# A nanobody on the aromatic face of a CHC2 zinc-finger domain

## The chemical problem of the site

The target is the zinc finger CHC2-type domain-containing protein from Methylomonas, and the binder is a nanobody. Everything said here about structure or binding comes from computation; nothing has been measured in an assay.

The site asks a binder to satisfy two kinds of chemistry at close quarters. The target's Trp37, Phe55 and Phe66 offer aromatic surface that favors apolar partners. Around them lie charges of both signs: Asp33 and Glu39 are acidic, while Arg34, Lys50, Arg59 and Lys71 are basic. Polar residues such as Asn57, Asn64 and Ser73 fill the gaps. A binder must therefore cover greasy rings without burying a charge or a polar group that has no partner.

Target sequence: MPKFPHAVNATDIKSQISPIIFYQSALHNVKFDRNGWNEAGLCPFHNDRKAGSFFVNLRSGAFNCFSCGAKGSDIIAFTQQRYNLSFVEALKKLQADWGLL

Starting nanobody sequence: EVQLVESGGGLVQPGGSLRLSCAASGVTSSDNVMGWFRQAPGKGREFVATHKRIGTSVRTNYADSVKGRFTISRDNAGNSVYLQMNSLRAEDTAVYYCLFFDLEIDDVGERTDYWGQGTQVTVSS

Modelled complex:
């Protein structure tokens, strides 16, 4: 077997998965109306009952919830926090989920 | 750098009213969210109300628990936000925090959200 299997790389993952397509898949019933920061409906990180506090950035993949404090700089961070994964585990999950193997 | 100064908190009887103010300085964006969140002792921070401005479009949102009793508004210049709180209840007792969120900053390394120091609202007989 090769000594170094195909390496999982954050830059490659982020270049191949656009934040808009990612968040349209990851979030329920969202409508985006601009590049950059958008209201993103109910926060997936707490038992959120009312939209208004959860935002995502469609350029960077960043997210921020002003109610529970969930926050991150990209879709990898989102995946880590959403599924309680390490950085490497989150890269592998994104790779598998989006067919980048 | 954006700075936020809240005022208008205090002690009030149930059924009373208060008006909170939040003045923002250092604002350079025209597209932003200003709003109010609150935190009661031993609880997490709770959404209260937001005022989103994109160009000339304005959208307000309220938590279900305050809808019909609280009104968020912004001055004509857009650098101050207000929360008119009517029919206050004991469960409204909390520290109220003003939020400013800059919708025009996409750079991960730049700060996009700013919070005030908080103003105490106490509803008690």
């Amino acid at each position: 077997m090769p000594k170094f299997p195909h390496a999982v790389n954050a830059t490659d993952i982020k270049s191949q998965i656009s934040p808009i397509i990612f968040y349209q898949s990851a979030l329920h019933n969202v409508k985006f109306d601009r590049n950059g920061w958008n209201e993103a409906g109910l926060c997936p990180f707490h038992n959120d009952r009312k939209a208004g506090s959860f935002f995502v950035n469609l350029r960077s993949g960043a997210f921020n919830c002003f109610s529970c404090g969930a926050k991150g700089s990209d879709i990898i961070a989102f995946t880590q926090q959403r599924y309680n994964l390490s950085f490497v585990e989150a890269l592998k999950k994104l790779q598998a989920d989006w067919g980048l193997l | 750098e954006v700075q936020l100064v809240e005022s208008g908190g205090g002690l009030v009887q149930p059924g009373g009213s208060l008006r909170l103010s939040c003045a923002a300085s250092g604002v350079t964006s025209s597209d932003n969210v200003m709003g109010w969140f609150r935190q009661a002792p031993g609880k997490g921070r709770e959404f209260v109300a937001t005022h989103k401005r994109i160009g000339t479009s304005v959208r307000t949102n309220y938590a279900d628990s305050v809808k019909g009793r609280f009104t968020i508004s912004r001055d004509n210049a857009g650098n101050s936000v207000y929360l008119q709180m009517n029919s206050l209840r004991a469960e409204d007792t909390a520290v109220y925090y003003c939020l400013f969120f800059d919708l025009e900053i996409d750079d991960v390394g730049e700060r996009t959200d700013y919070w005030g120091q908080g103003t105490q609202v106490t509803v008690s007989s």

In the starting model, the long CDR3 loop does most of the work. Binder Phe101 lies against target Trp37, Phe55 and Phe66, and its neighbors Leu99 and Leu103 add apolar contacts. Further along, binder Asp106 pairs with target Arg59. CDR2 supplies binder Lys52 and Arg59, both bridged to target Glu39. Both chains have an Arg59, so each mention says which is meant. This starting design is the first current lead.

## The aromatic cluster and the Arg59 corner

The first mutant, F101H, ranks far worse than the current lead, which stays in place. Phe101 sits in CDR3 and packs against target Trp37, Phe55 and Phe66. With histidine there, the prediction no longer settles on a trustworthy placement, so there are no new contacts to compare. Histidine keeps a ring but makes it smaller and more polar, which probably suits this apolar surface poorly.

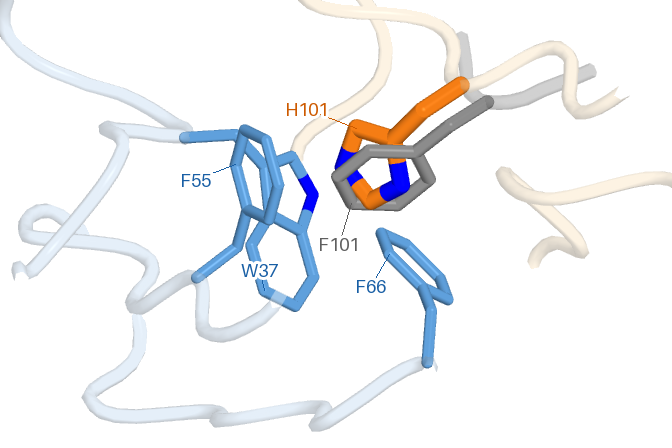
Close-up of F101H, with the old side chain in gray, the new one in orange and target residues Trp37, Phe55 and Phe66 in blue. The close-ups each come from a single predicted structure, whose polar contacts are dashed; some don't hold up in repeat predictions, and the text doesn't count them.

The mutation D106W is predicted to be strongly harmful, and the lead is unchanged. Asp106, also in CDR3, forms a hydrogen bond to target Asn57 and a salt bridge with target Arg59. The tryptophan version has no reliable modelled pose. A likely reason is that a large, mostly apolar side chain cannot stand in for a compact polar one beside these two residues.

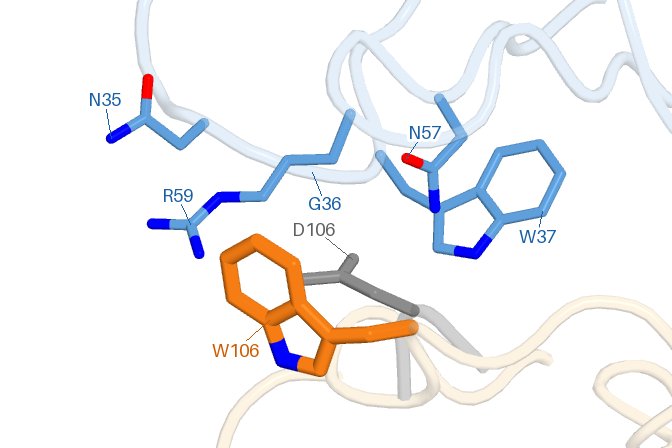
Close-up of D106W, with target residues Asn35, Gly36, Trp37, Asn57 and Arg59.

With F101R, predicted affinity falls far below that of the lead, which is kept. The mutation replaces the same phenylalanine, and its packing on the three target aromatics, with a long, positively charged side chain. Again the model finds no dependable placement. Arginine would bring a charge into an apolar contact, a plausible cause of the loss.

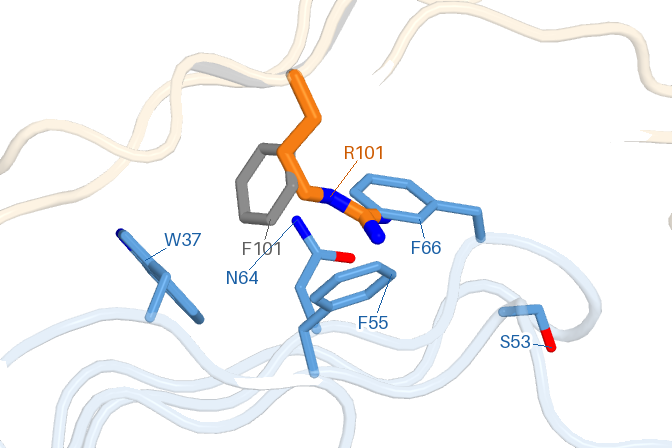
Close-up of F101R, laid onto the earlier design's pose, with target residues Trp37, Ser53, Phe55, Asn64 and Phe66.

L103G scores below the lead, a plain loss rather than a large one, and is not carried forward. Leu103 packs on target Trp37 and Phe55, while its backbone hydrogen-bonds to target Arg34. No pose can be trusted once glycine is in place. Glycine has no side chain with which to cover the aromatics, and that missing apolar bulk may account for the drop.

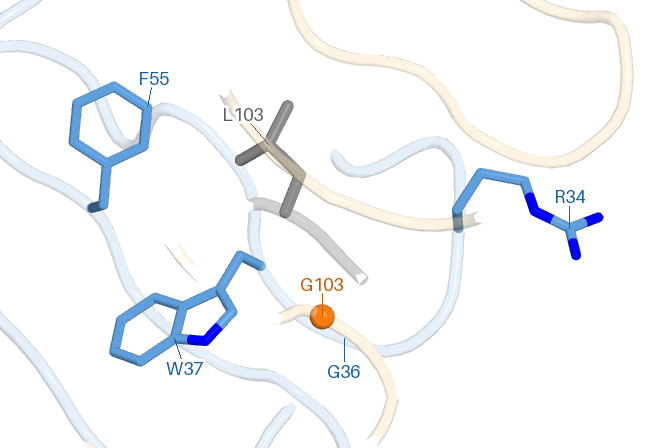
Close-up of L103G, with target residues Arg34, Gly36, Trp37 and Phe55.

## The distal arm of CDR3 and the loop center

R111E is predicted to improve binding by a large margin and becomes the current lead. Position 111 lies in CDR3 but has no steady contact with the target, either as arginine or as glutamate. The changes appear elsewhere: Asp106 now packs on target Asn57 and adds a backbone hydrogen bond to target Ser60, and Asp107 gains a hydrogen bond to target Ser73. Some contacts disappear too, among them the hydrogen bond from binder Asn61 to target Glu39. The swap reverses a charge, but the contacts do not show why that should help so much.

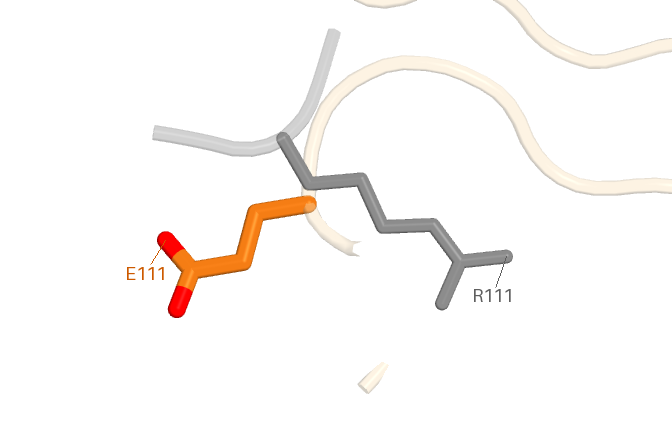
Close-up of R111E, where no target residue is close enough to be drawn.

On this new lead, D106T ranks far worse and is dropped. Asp106 now holds target Asn57 and Arg59 through its side chain and reaches target Ser60 through its backbone. Threonine leaves the model without a confident arrangement. It is still polar, but its short, branched side chain with a single hydroxyl is probably a poor substitute for the carboxylate's hydrogen bonding.

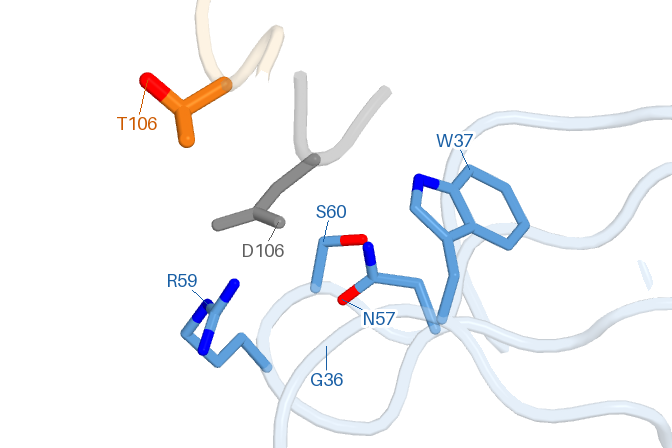
Close-up of D106T, laid onto the earlier design's pose, with target residues Gly36, Trp37, Asn57, Arg59 and Ser60.

F101E is also predicted to impair binding severely, so the R111E design remains the lead. In that design Phe101 packs on target Trp37, Asn64 and Phe66. Glutamate yields no pose worth interpreting. As with arginine, a charged side chain would face aromatic surface, so a charge of either sign appears unwelcome here.

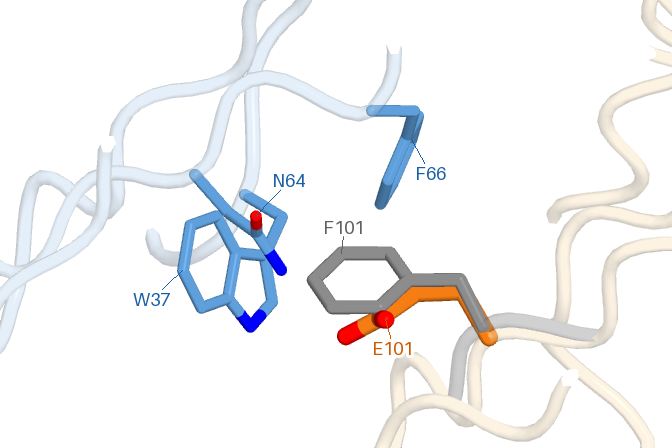
Close-up of F101E, laid onto the earlier design's pose, with target residues Trp37, Asn64 and Phe66.

In the F101L mutant, predicted affinity again falls far below the lead's, and the phenylalanine stays. Leucine is apolar, yet the model still loses its confident placement against target Trp37, Asn64 and Phe66. Being greasy is evidently not enough in these predictions; the flat aromatic ring that leucine lacks may be what matters.

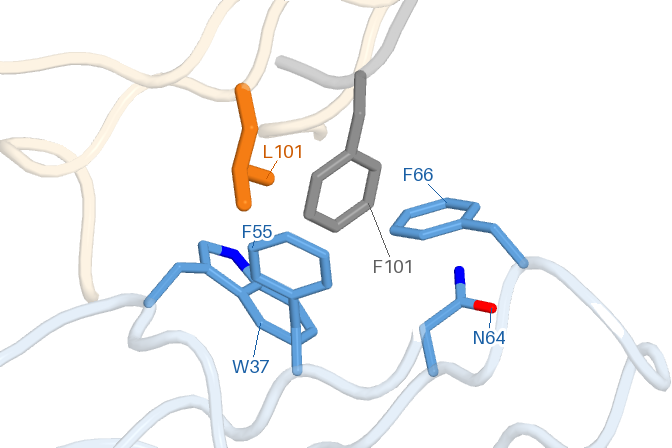
Close-up of F101L, with target residues Trp37, Phe55, Asn64 and Phe66.

## The turn at position 102 and the base of the loop

D102N scores above the lead and replaces it. Residue 102, next to Phe101 in CDR3, only grazes target Trp37, and asparagine does the same. What changes is in the framework, where binder Glu46 forms a salt bridge with target Lys50 and binder Phe47 packs on target Ala51. These gains may contribute, though the local contact at 102 offers no explanation. The mutation itself removes a negative charge while keeping a similar size.

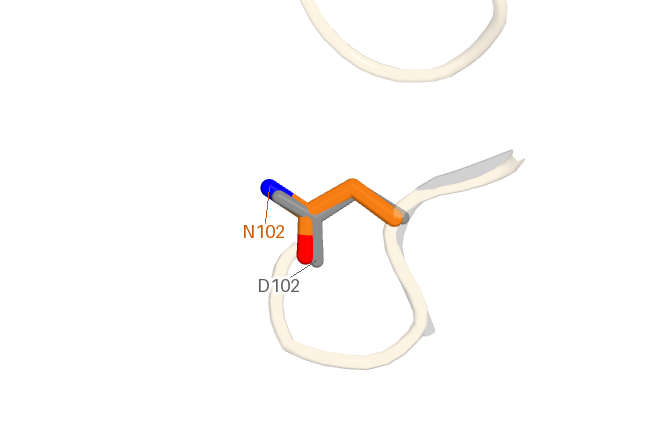
Close-up of D102N, where no target residue is close enough to be drawn.

N102S, made at the same position, ranks far worse, so Asn102 is retained. Serine has the same slight contact with target Trp37, but the whole modelled pose shifts. Binder Asp31 gains a salt bridge with target Arg34, while binder Glu46 loses its bridge to target Lys50. The exchange does not clearly explain so large a fall; serine's smaller side chain may support this part of the loop less well.

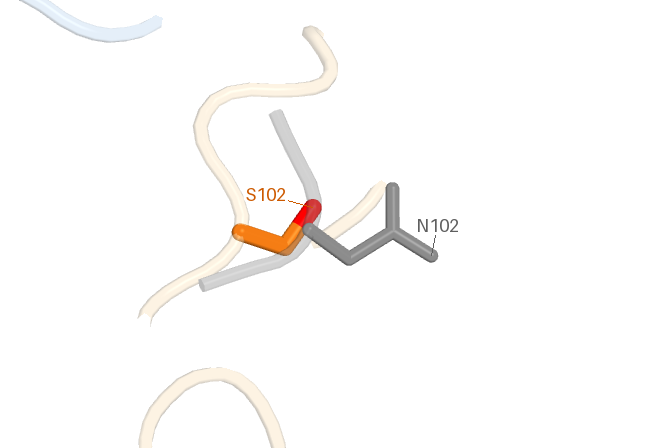
Close-up of N102S, where no target residue is close enough to be drawn.

I105D is predicted to be strongly harmful, and the lead does not change. Ile105 contributes a backbone hydrogen bond to target Trp37, which survives the mutation. Other contacts do not: binder Asp107 lets go of target Ser73, and binder Asp113 no longer packs on target Phe66. Exchanging an apolar side chain for a charged one probably disturbs the loop, although the contacts give only indirect support for that reading.

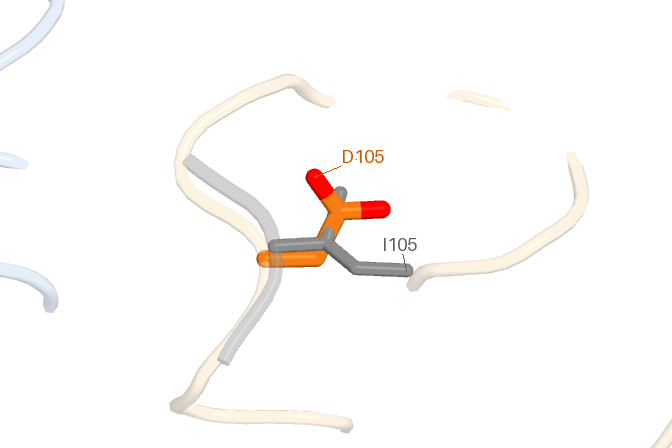
Close-up of I105D, where no target residue is close enough to be drawn.

## The central ring and the acidic tip

F101Y drops far below the lead in predicted affinity and is set aside. This is a subtle mutation, since tyrosine keeps the aromatic ring and adds only a hydroxyl. Phenylalanine packs on target Trp37, Phe55 and Phe66; with tyrosine, no confident pose emerges. The likely difficulty is the added polar group, which would need room and a partner within an apolar contact.

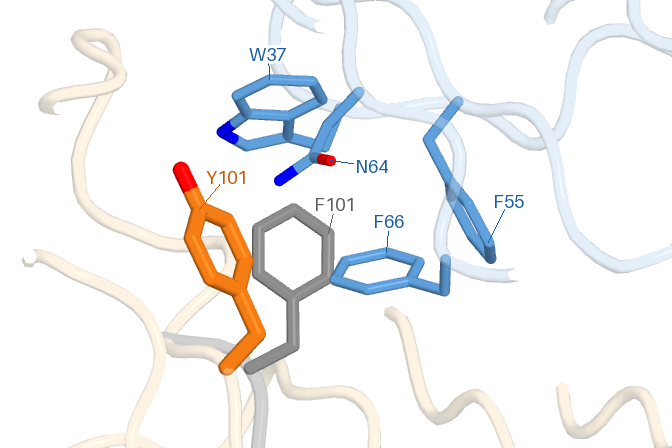
Close-up of F101Y, with target residues Trp37, Phe55, Asn64 and Phe66.

D106E ranks worse than the lead, though not drastically so, and aspartate is kept. Glutamate preserves the charge, the salt bridge with target Arg59 and the packing on target Asn57 and Arg59. The link to target Asn57 changes, however: the side-chain hydrogen bond gives way to one from the backbone. The extra length of glutamate is a reasonable suspect.

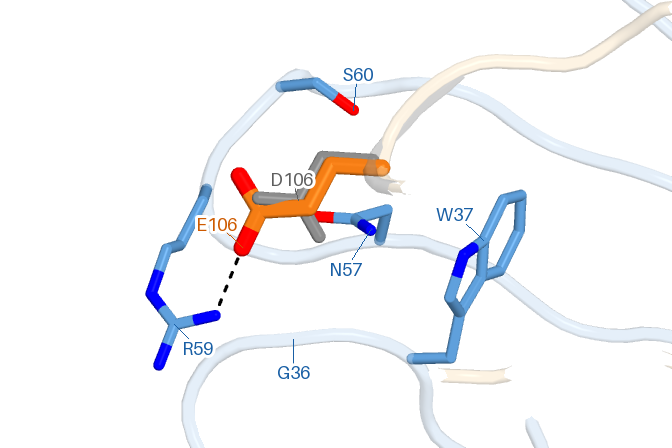
Close-up of D106E, with target residues Gly36, Trp37, Asn57, Arg59 and Ser60.

## CDR2 against the acidic pair

K52R is predicted to be helpful, and the mutant becomes the current lead. Before the change, Lys52 in CDR2 makes only slight contact with target Glu39. Arginine forms salt bridges with both target Asp33 and Glu39 and packs on Glu39 as well. Both side chains are positively charged, but arginine's broader charged group can engage two acids at once, which fits the predicted gain.

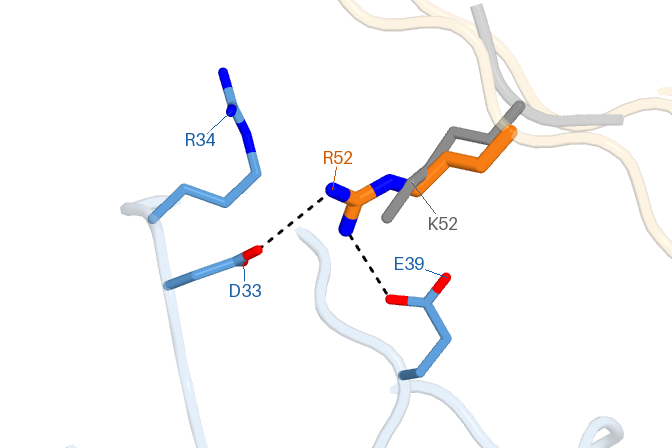
Close-up of K52R, with target residues Asp33, Arg34 and Glu39.

## The flanks of CDR3

D113E leaves predicted affinity about where it was, and the lead keeps its aspartate. Asp113 hydrogen-bonds to target Asn64 and packs on target Phe66. Glutamate retains both contacts and adds a salt bridge with target Lys71. Meanwhile, binder Phe101 trades its packing on target Phe55 for packing on Asn64. The new bridge may simply be offset by that change.

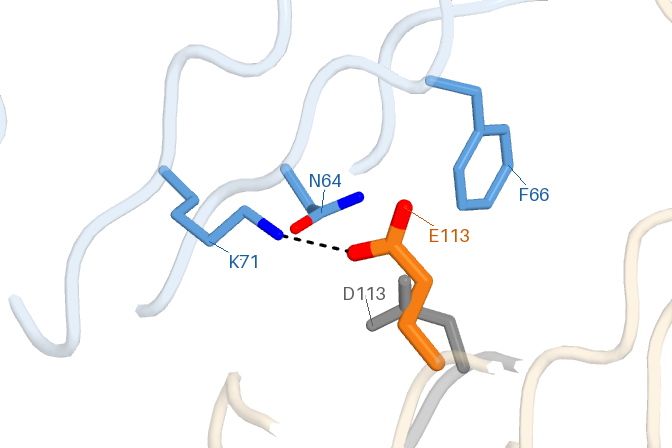
Close-up of D113E, with target residues Asn64, Phe66 and Lys71.

D106N scores level with the lead and is not carried forward. Asparagine gives up the salt bridge with target Arg59 but keeps the hydrogen bond to target Asn57, the packing on both residues and the backbone hydrogen bond to target Ser60. It is close to aspartate in size, so compact polarity seems to count for more here than negative charge.

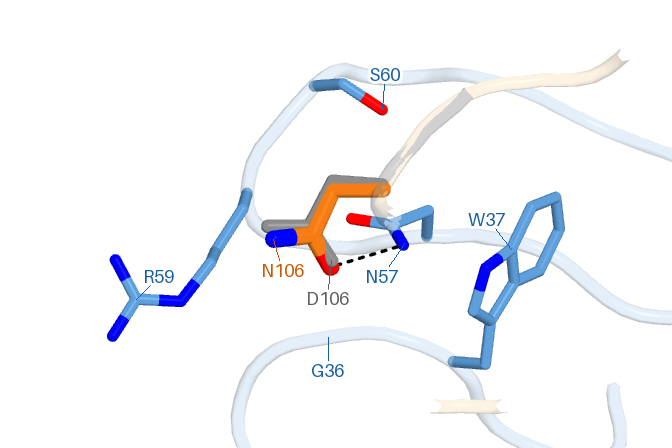
Close-up of D106N, with target residues Gly36, Trp37, Asn57, Arg59 and Ser60.

L99S is predicted to impair binding badly, and Leu99 stays. This CDR3 residue packs on target Phe66, at one side of the aromatic cluster. No reliable pose remains with serine, whose small polar side chain probably cannot replace leucine's apolar cover.

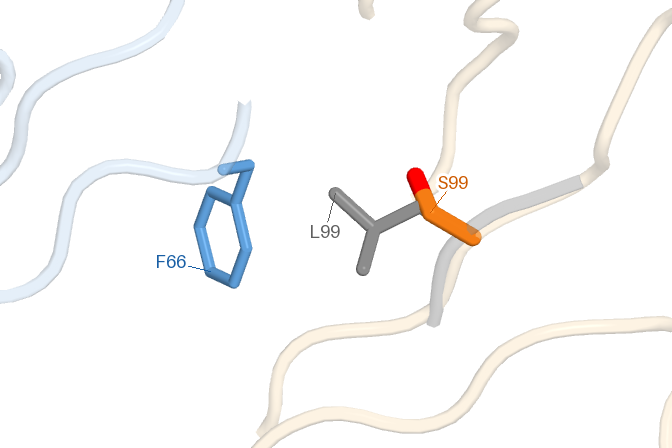
Close-up of L99S, laid onto the earlier design's pose, with target residue Phe66.

D107N is predicted to be harmless, ranking about even with the lead, which is left as it is. Asp107 hydrogen-bonds to target Ser73. Asparagine loses that bond and makes only marginal contact with target Trp37, Ala62 and Ser73. The steady score suggests that this single hydrogen bond adds little to the prediction.

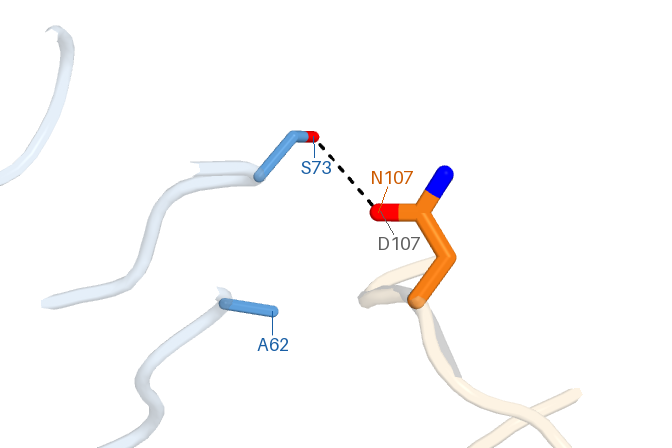
Close-up of D107N, with target residues Ala62 and Ser73.

## The assembled interface

The best design overall is the K52R mutant, which also carries R111E and D102N. It ranks far better than the starting nanobody, and its modelled interface is confident.

Final nanobody sequence: EVQLVESGGGLVQPGGSLRLSCAASGVTSSDNVMGWFRQAPGKGREFVATHRRIGTSVRTNYADSVKGRFTISRDNAGNSVYLQMNSLRAEDTAVYYCLFFNLEIDDVGEETDYWGQGTQVTVSS

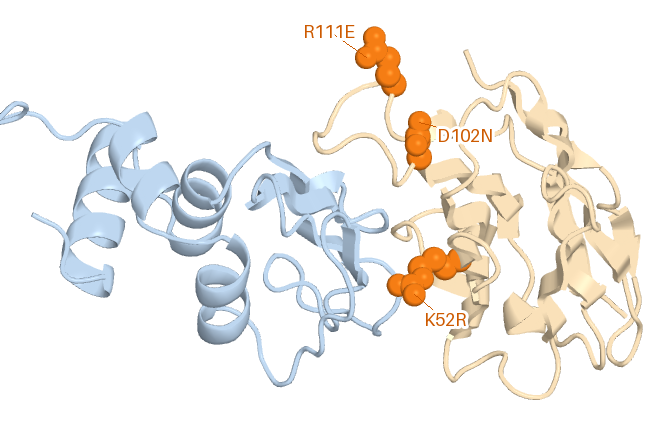
The whole final complex, with the target in pale blue, the binder in pale orange and the side chains that differ from the start as orange spheres.

## What this target wants from a binder

The predictions favor an apolar CDR3 center set against target Trp37, Phe55 and Phe66. Position 101 is the most demanding: phenylalanine outranks histidine, arginine, glutamate, leucine and tyrosine, so the site appears to want an aromatic ring without added polarity. Leucine is favored over serine at 99 and over glycine at 103, and isoleucine over aspartate at 105.

Beside target Asn57 and Arg59, position 106 calls for a short side chain that can hydrogen-bond. Aspartate and asparagine score alike, so the charge looks dispensable, whereas glutamate, threonine and especially bulky tryptophan are best avoided. Across from target Asp33 and Glu39, arginine at position 52 is preferred to lysine, in keeping with its contact to both acids.

The edges are more forgiving. Positions 107 and 113 tolerate the close substitutes tried, even when a polar contact is gained or lost. Two preferences remain poorly explained: glutamate over arginine at 111, and asparagine over aspartate or serine at 102. Neither position grips the target firmly, so these are better treated as observations about this loop than as general rules.